Side-chain replacements in a minibinder against a YqcC-like protein

The binder covered a surface of helices and loops on a YqcC-like domain-containing protein from Enterobacterales, where aromatic and aliphatic side chains lay among acidic and other polar groups. All structures and outcomes described here were computed, and none was measured.

Target sequence: MTPEQLITQRLEQVEAVLREHDLWQSTPPDPSAFDSREPFCLDTLEPLQWLQWVLIPRMHALIAARHPLPQNFAVAPYYEVALVPDQPGVAPLLLTLRQLDALLKDAAV

Starting sequence of the 94-residue minibinder: SLKNLSREERIEIHRLVRSFVKRAAAINEVARKQFEKKDETGALPAFDGEKVYKSMSPEERKKFDKDLEEIRKKLKKIGVDPEKILALFGIIPQ

In silico complex, binder last:
């Protein structure tokens, strides 16, 4: 499989984990929340909001446009700090995010 | 120890990590190249502290070691294990 296909599978798995555990949101954040100058919009978005409403759609859009993948990508450490480990869904989510980070590290050569 | 962090504590941890990495990038070419890579997703760039440290002059290492002790103190004050956080973000080896 291509790196893009593997990354798409991991993005789909992130969404599936969030949906399975009732963490996928139906209402988007206020549009002004996306104007943050902080990484992960950490001052305006909750961690799972940034994942669902920024990361997933942006990565799909980059792949669909045949844009180069991000070469210096690290998402999992943010979620390791941000999420409560024993909340249902968090363990499989963190595993999937670590796999996504590893794929992007490998693809950056 | 990461279980019961407040939102403000989680934000502070990320701001401390970013500040540390930015200071390393200000003095060292390997760190600067890692930090200056624009991320179209809005995530923090990955950091490889071992590679950075190996590339440093003795004077750069003195500053790095000083900055490392400062972030350790601040992380400990928040109530987290500094070594766990630093390893998690790639600042020190696993």
């Amino acid at each position: 499989m291509t790196p893009e296909q593997l990354i798409t599978q991991r993005l789909e798995q992130v969404e599936a984990v969030l949906r399975e555990h009732d963490l996928w949101q139906s209402t988007p954040p206020d549009p002004s929340a996306f104007d943050s100058r902080e990484p992960f919009c950490l001052d305006t978005l909750e961690p799972l909001q940034w994942l669902q409403w920024v990361l997933i759609p942006r990565m799909h859009a980059l792949i669909a446009a045949r844009h180069p993948l991000p070469q210096n990508f690290a998402v999992a450490p943010y979620y390791e700090v941000a999420l409560v480990p024993d909340q249902p869904g968090v363990a499989p989510l963190l595993l999937t995010l670590r796999q996504l980070d590893a794929l992007l590290k490998d693809a950056a050569v | 120890s990461l279980k019961n962090l407040s939102r403000e504590e989680r934000i502070e941890i990320h701001r401390l990590v970013r500040s540390f990495v930015k200071r390393a990038a200000a003095i060292n070419e390997v760190a600067r190249k890692q930090f200056e890579k624009k991320d179209e997703t809005g995530a923090l760039p990955a950091f490889d502290g071992e590679k950075v440290y190996k590339s440093m002059s003795p004077e750069e290492r003195k500053k790095f070691d000083k900055d490392l002790e400062e972030i350790r103190k601040k992380l400990k004050k928040i109530g987290v294990d500094p070594e766990k956080i630093l390893a998690l973000f790639g600042i020190i080896p696993q």

Each design was made from the current lead, initially the starting sequence, and compared with it.

Phe89→Ile, in the binder's fifth helix, was predicted to bind far worse. The phenyl ring had rested on target Pro77 and Val81, whereas isoleucine only grazed Pro77, and binder Leu88 also lost touch with that proline. The shorter, branched side chain probably could not cover this nonpolar patch.

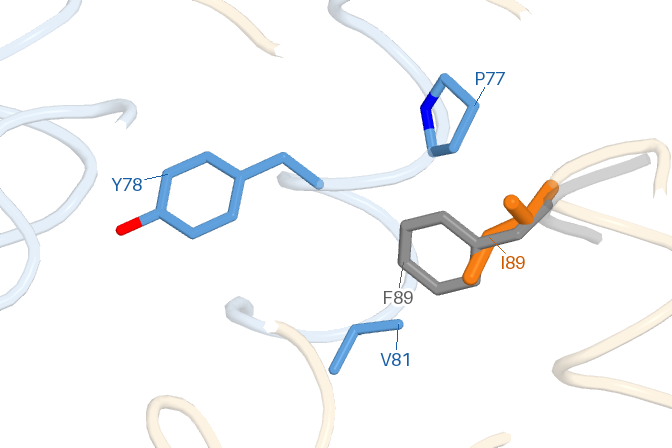
Phe89→Ile beside target Pro77, Tyr78 and Val81, with the old side chain gray, the new one orange and target residues blue. These views use one predicted model apiece and draw its polar contacts as dashes; some don't hold up in repeat predictions, and the text doesn't count them.

Ile13→Tyr, in the binder's first helix, scored below the current lead. Tyrosine kept the contact with target Val81, reached target Pro77 and hydrogen-bonded to its backbone. Contacts shifted elsewhere too: binder Leu2 and Asn4 gained some, while binder Lys3, Arg10 and Gln34 lost others. Accommodating the larger ring may have cost more than its hydrogen bond returned.

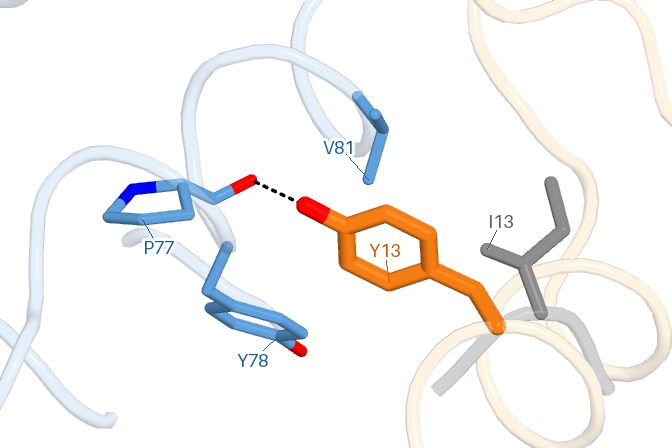
Ile13→Tyr with target Pro77, Tyr78 and Val81.

The binder loop replacement Ala46→Tyr was expected to hurt. Alanine had lain against target Asn72, paired with it backbone to backbone. Tyrosine retained a hydrogen bond to Asn72 and reached target Ala74, but the main-chain pairing disappeared, suggesting that loop geometry mattered more than added surface.

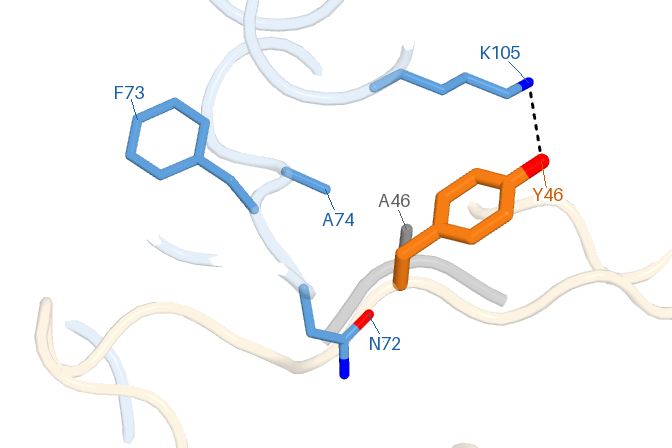
Ala46→Tyr near target Asn72, Phe73 and Ala74.

With Phe89→Met, the binder was predicted to bind worse. Methionine still touched target Pro77 and Val81, but binder Lys3, Arg10 and Leu88 lost their respective contacts with target Pro85, Val81 and Pro77. A flexible chain apparently had the reach that isoleucine lacked without matching the fit of a flat ring.

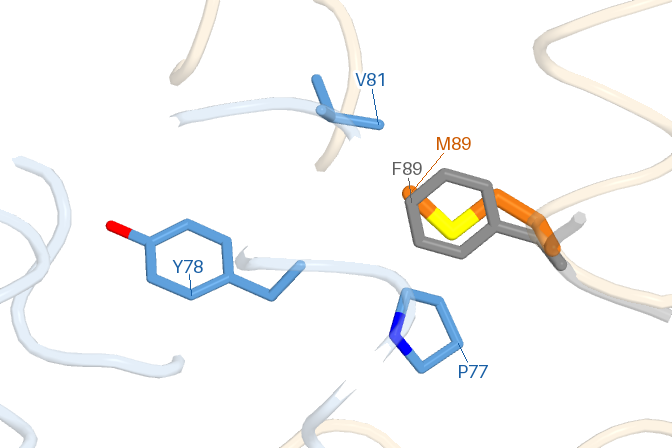
Phe89→Met with target Pro77, Tyr78 and Val81.

Thr41→Met, in the binder's second helix, scored above the current lead and was carried forward. Threonine had contacted target Leu55, Met59 and Phe73. Methionine kept these and extended to target Arg58 and Pro70, while binder Ala43 also met Phe73. The longer, nonpolar side chain probably filled this largely hydrophobic site more completely.

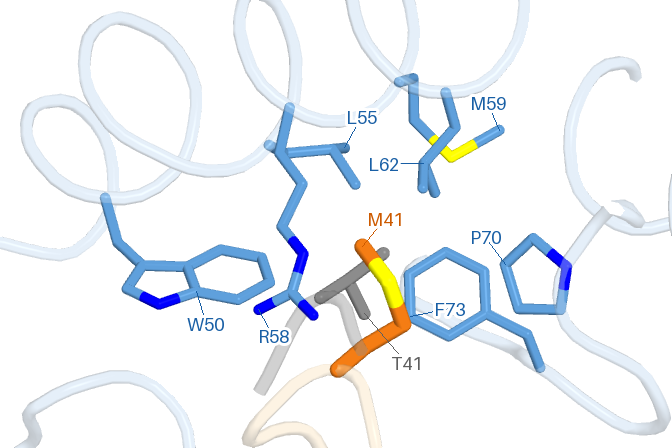
Thr41→Met among target Leu55, Arg58, Met59, Pro70 and Phe73.

Arg18→Tyr, in the binder's first helix, was expected to help, and it joined Met41 in the current lead. Both side chains lay against target Pro39, so no new partner explained the gain. Aromatic faces often stack well on proline rings, which offered a possible reason.

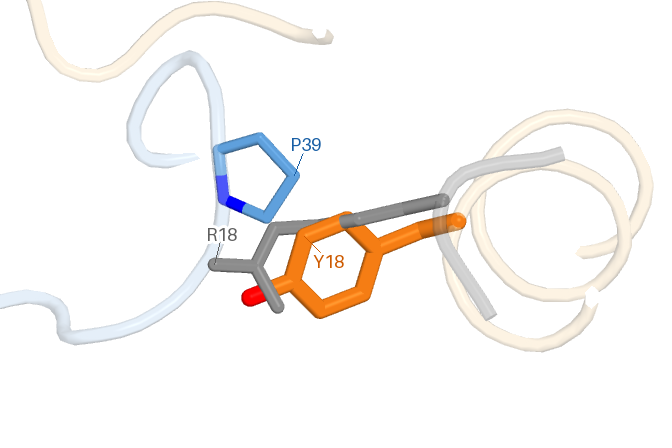
Arg18→Tyr beside target Pro39.

In the same helix, His14→Leu was predicted to bind worse. In the current lead, histidine sat among target Leu42, Tyr78, Val81 and Ala82 and hydrogen-bonded to the Tyr78 backbone. Leucine lost both that bond and the Ala82 contact. Despite its nonpolar surroundings, the position seemed to reward a well-placed polar group.

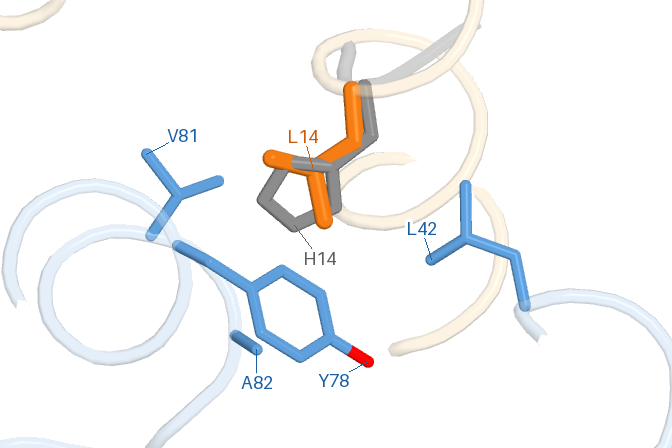
His14→Leu among target Leu42, Tyr78, Val81 and Ala82.

The design carrying Gln34→Leu in its second helix scored about level with the current lead and was not kept. Glutamine had no persistent target contact at this stage. Leucine touched target Asn72, but binder Lys37 ceased to, so the two effects may have cancelled.

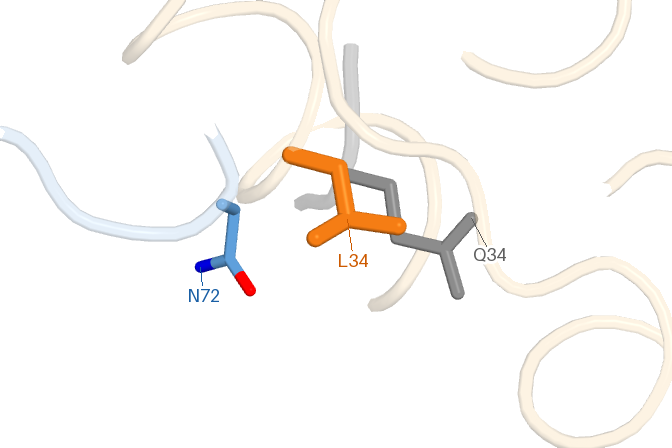
Gln34→Leu beside target Asn72.

Ile85→Leu, in the binder's fifth helix, left predicted binding essentially unchanged and was set aside. Either isomer only brushed target Val81, so moving the branch point probably mattered little to the interface.

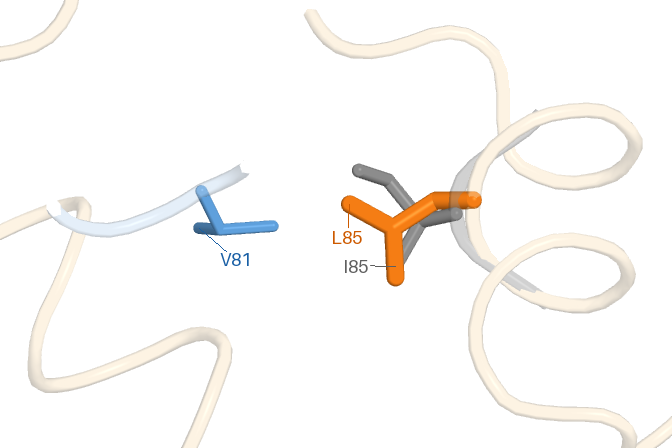
Ile85→Leu near target Val81.

The binder loop replacement Leu44→Val scored far below the current lead. Both residues contacted target Pro39 and Phe40, so the contacts did not account for the large drop. Valine is shorter and branches next to the backbone, which might have loosened the fit or strained the loop.

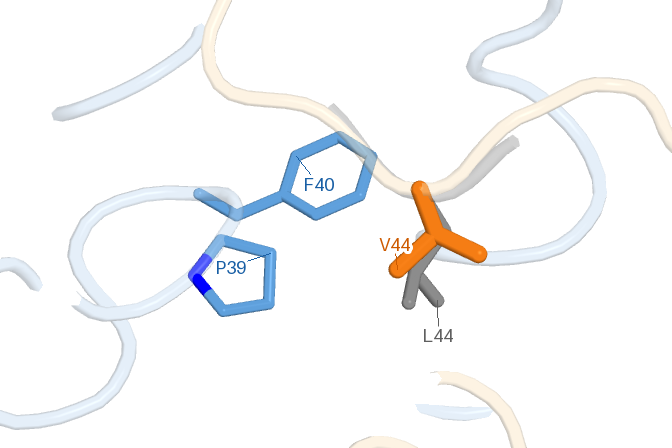
Leu44→Val with target Pro39 and Phe40.

Arg7→Phe, in the binder's first helix, was expected to hurt greatly. A salt bridge to target Glu46 gave way to nonpolar contact with target Pro47. Binder His14 also shifted toward target Pro39 and Phe40, losing its hydrogen bond to target Tyr78 and its contacts with Val81 and Ala82. The charge pair may therefore have helped position the whole helix.

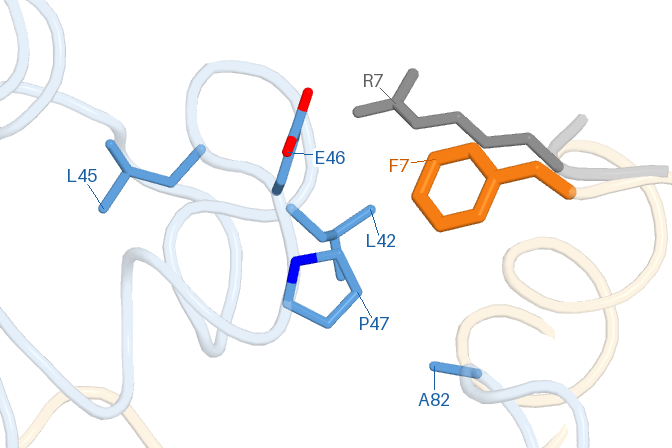
Arg7→Phe near target Leu42, Glu46 and Pro47.

With Lys38→Ala in its second helix, the binder was predicted to bind better, and this design became the current lead. Lysine had no lasting target partner, and alanine only skimmed target Asn72 and Phe73. Nearby, binder Met41 exchanged target Met59 for Leu62, while binder Lys37 and Leu44 lost some contact. Removing a long, charged side chain may have let this segment settle, although the contacts gave no clear explanation.

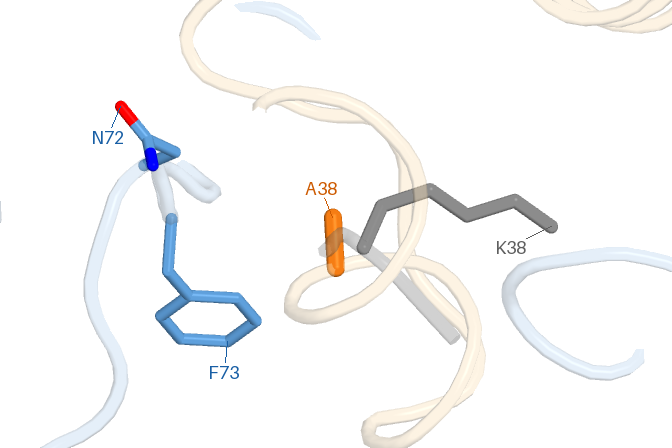
Lys38→Ala beside target Asn72 and Phe73.

His14→Tyr put the binder far below the current lead in score. Tyrosine retained target Leu42 and Tyr78 but traded target Val81 and Ala82 for Pro39 and Phe40, and the hydrogen bond to the Tyr78 backbone was lost. Binder Ala43 also parted from target Trp50. Together with the leucine result, this suggested that the site needed both histidine's compact size and its hydrogen-bonding geometry.

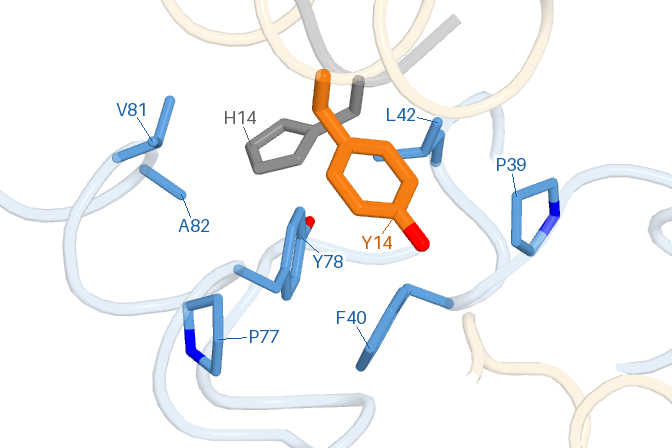
His14→Tyr among target Pro39, Phe40, Leu42, Tyr78, Val81 and Ala82.

Ile71→Leu, in the binder's fourth helix, was expected neither to help nor to hurt and was not adopted. Neither residue engaged the target steadily, consistent with a conservative exchange away from the interface.

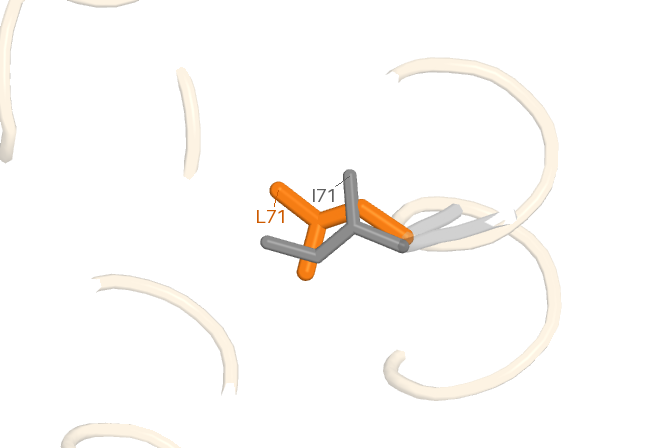
Ile71→Leu, with no target residue near enough to draw.

Ala38→Leu was predicted to bind worse than the current lead. Where the binder's alanine had lightly met target Asn72 and Phe73, leucine leaned on target Pro39, and binder Met41 lost target Leu62. Since alanine outscored both lysine and leucine, small size seemed a likelier advantage than charge removal alone.

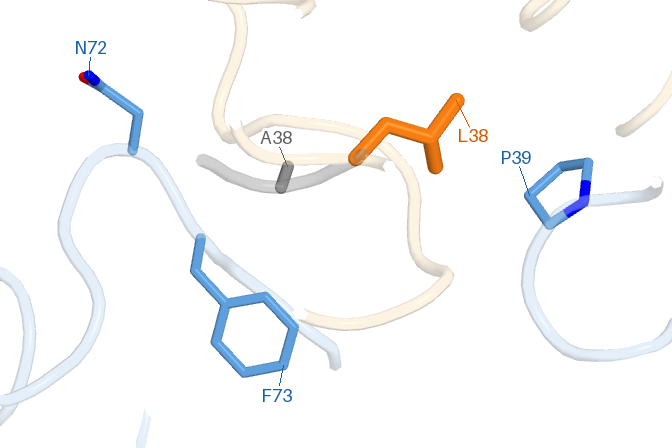
Ala38→Leu with target Pro39, Asn72 and Phe73.

Near the binder's amino terminus, Leu2→Lys scored about the same as the current lead and was not retained. Leucine had only grazed target Glu80, and lysine found no regular partner. Binder Lys3 lost contact with target Pro85 at no evident cost, suggesting that this edge contributed little.

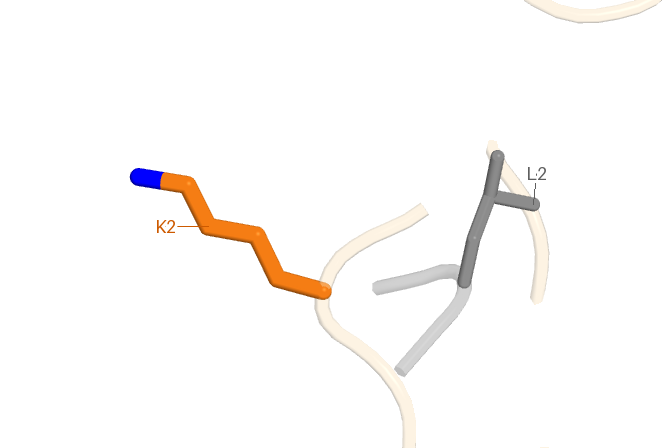
Leu2→Lys with the old binder laid onto the new pose and no target residue near enough to draw.

The best design overall carried Arg18→Tyr/Lys38→Ala/Thr41→Met. It was predicted to bind far better than the starting design, and its interface was modelled with confidence.

Final sequence: SLKNLSREERIEIHRLVYSFVKRAAAINEVARKQFEKADEMGALPAFDGEKVYKSMSPEERKKFDKDLEEIRKKLKKIGVDPEKILALFGIIPQ

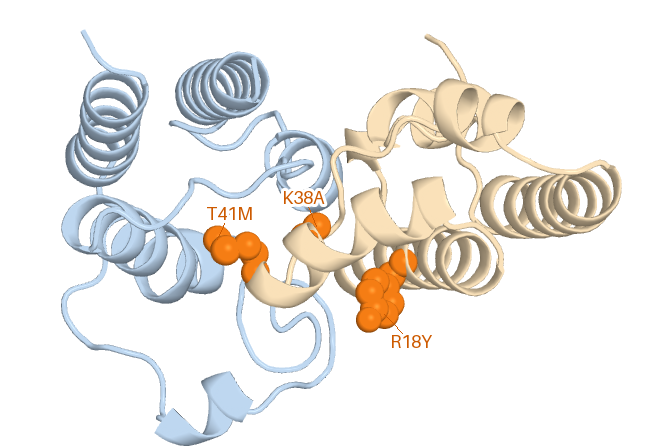
The whole final complex, with the target pale blue, the binder pale orange and the side chains changed by Arg18→Tyr/Lys38→Ala/Thr41→Met as orange spheres.

The predictions favored a binder that matched each nonpolar patch with a side chain of suitable shape: a phenyl ring at position 89 over target Pro77, Tyr78 and Val81, a long methionine at 41 reaching target Leu62, Pro70 and Phe73, leucine at 44 against target Phe40, and tyrosine at 18 on target Pro39. They also favored keeping the polar anchors, with binder Arg7 paired to target Glu46, binder His14 bonded to the target Tyr78 backbone, and binder Ala46 joined through its main chain to target Asn72. The changes to avoid, by these predictions, were added bulk at binder positions 13, 38 and 46, shorter beta-branched residues at 44 and 89, and exchanging the salt bridge at 7 or the hydrogen bond at 14 for nonpolar contact.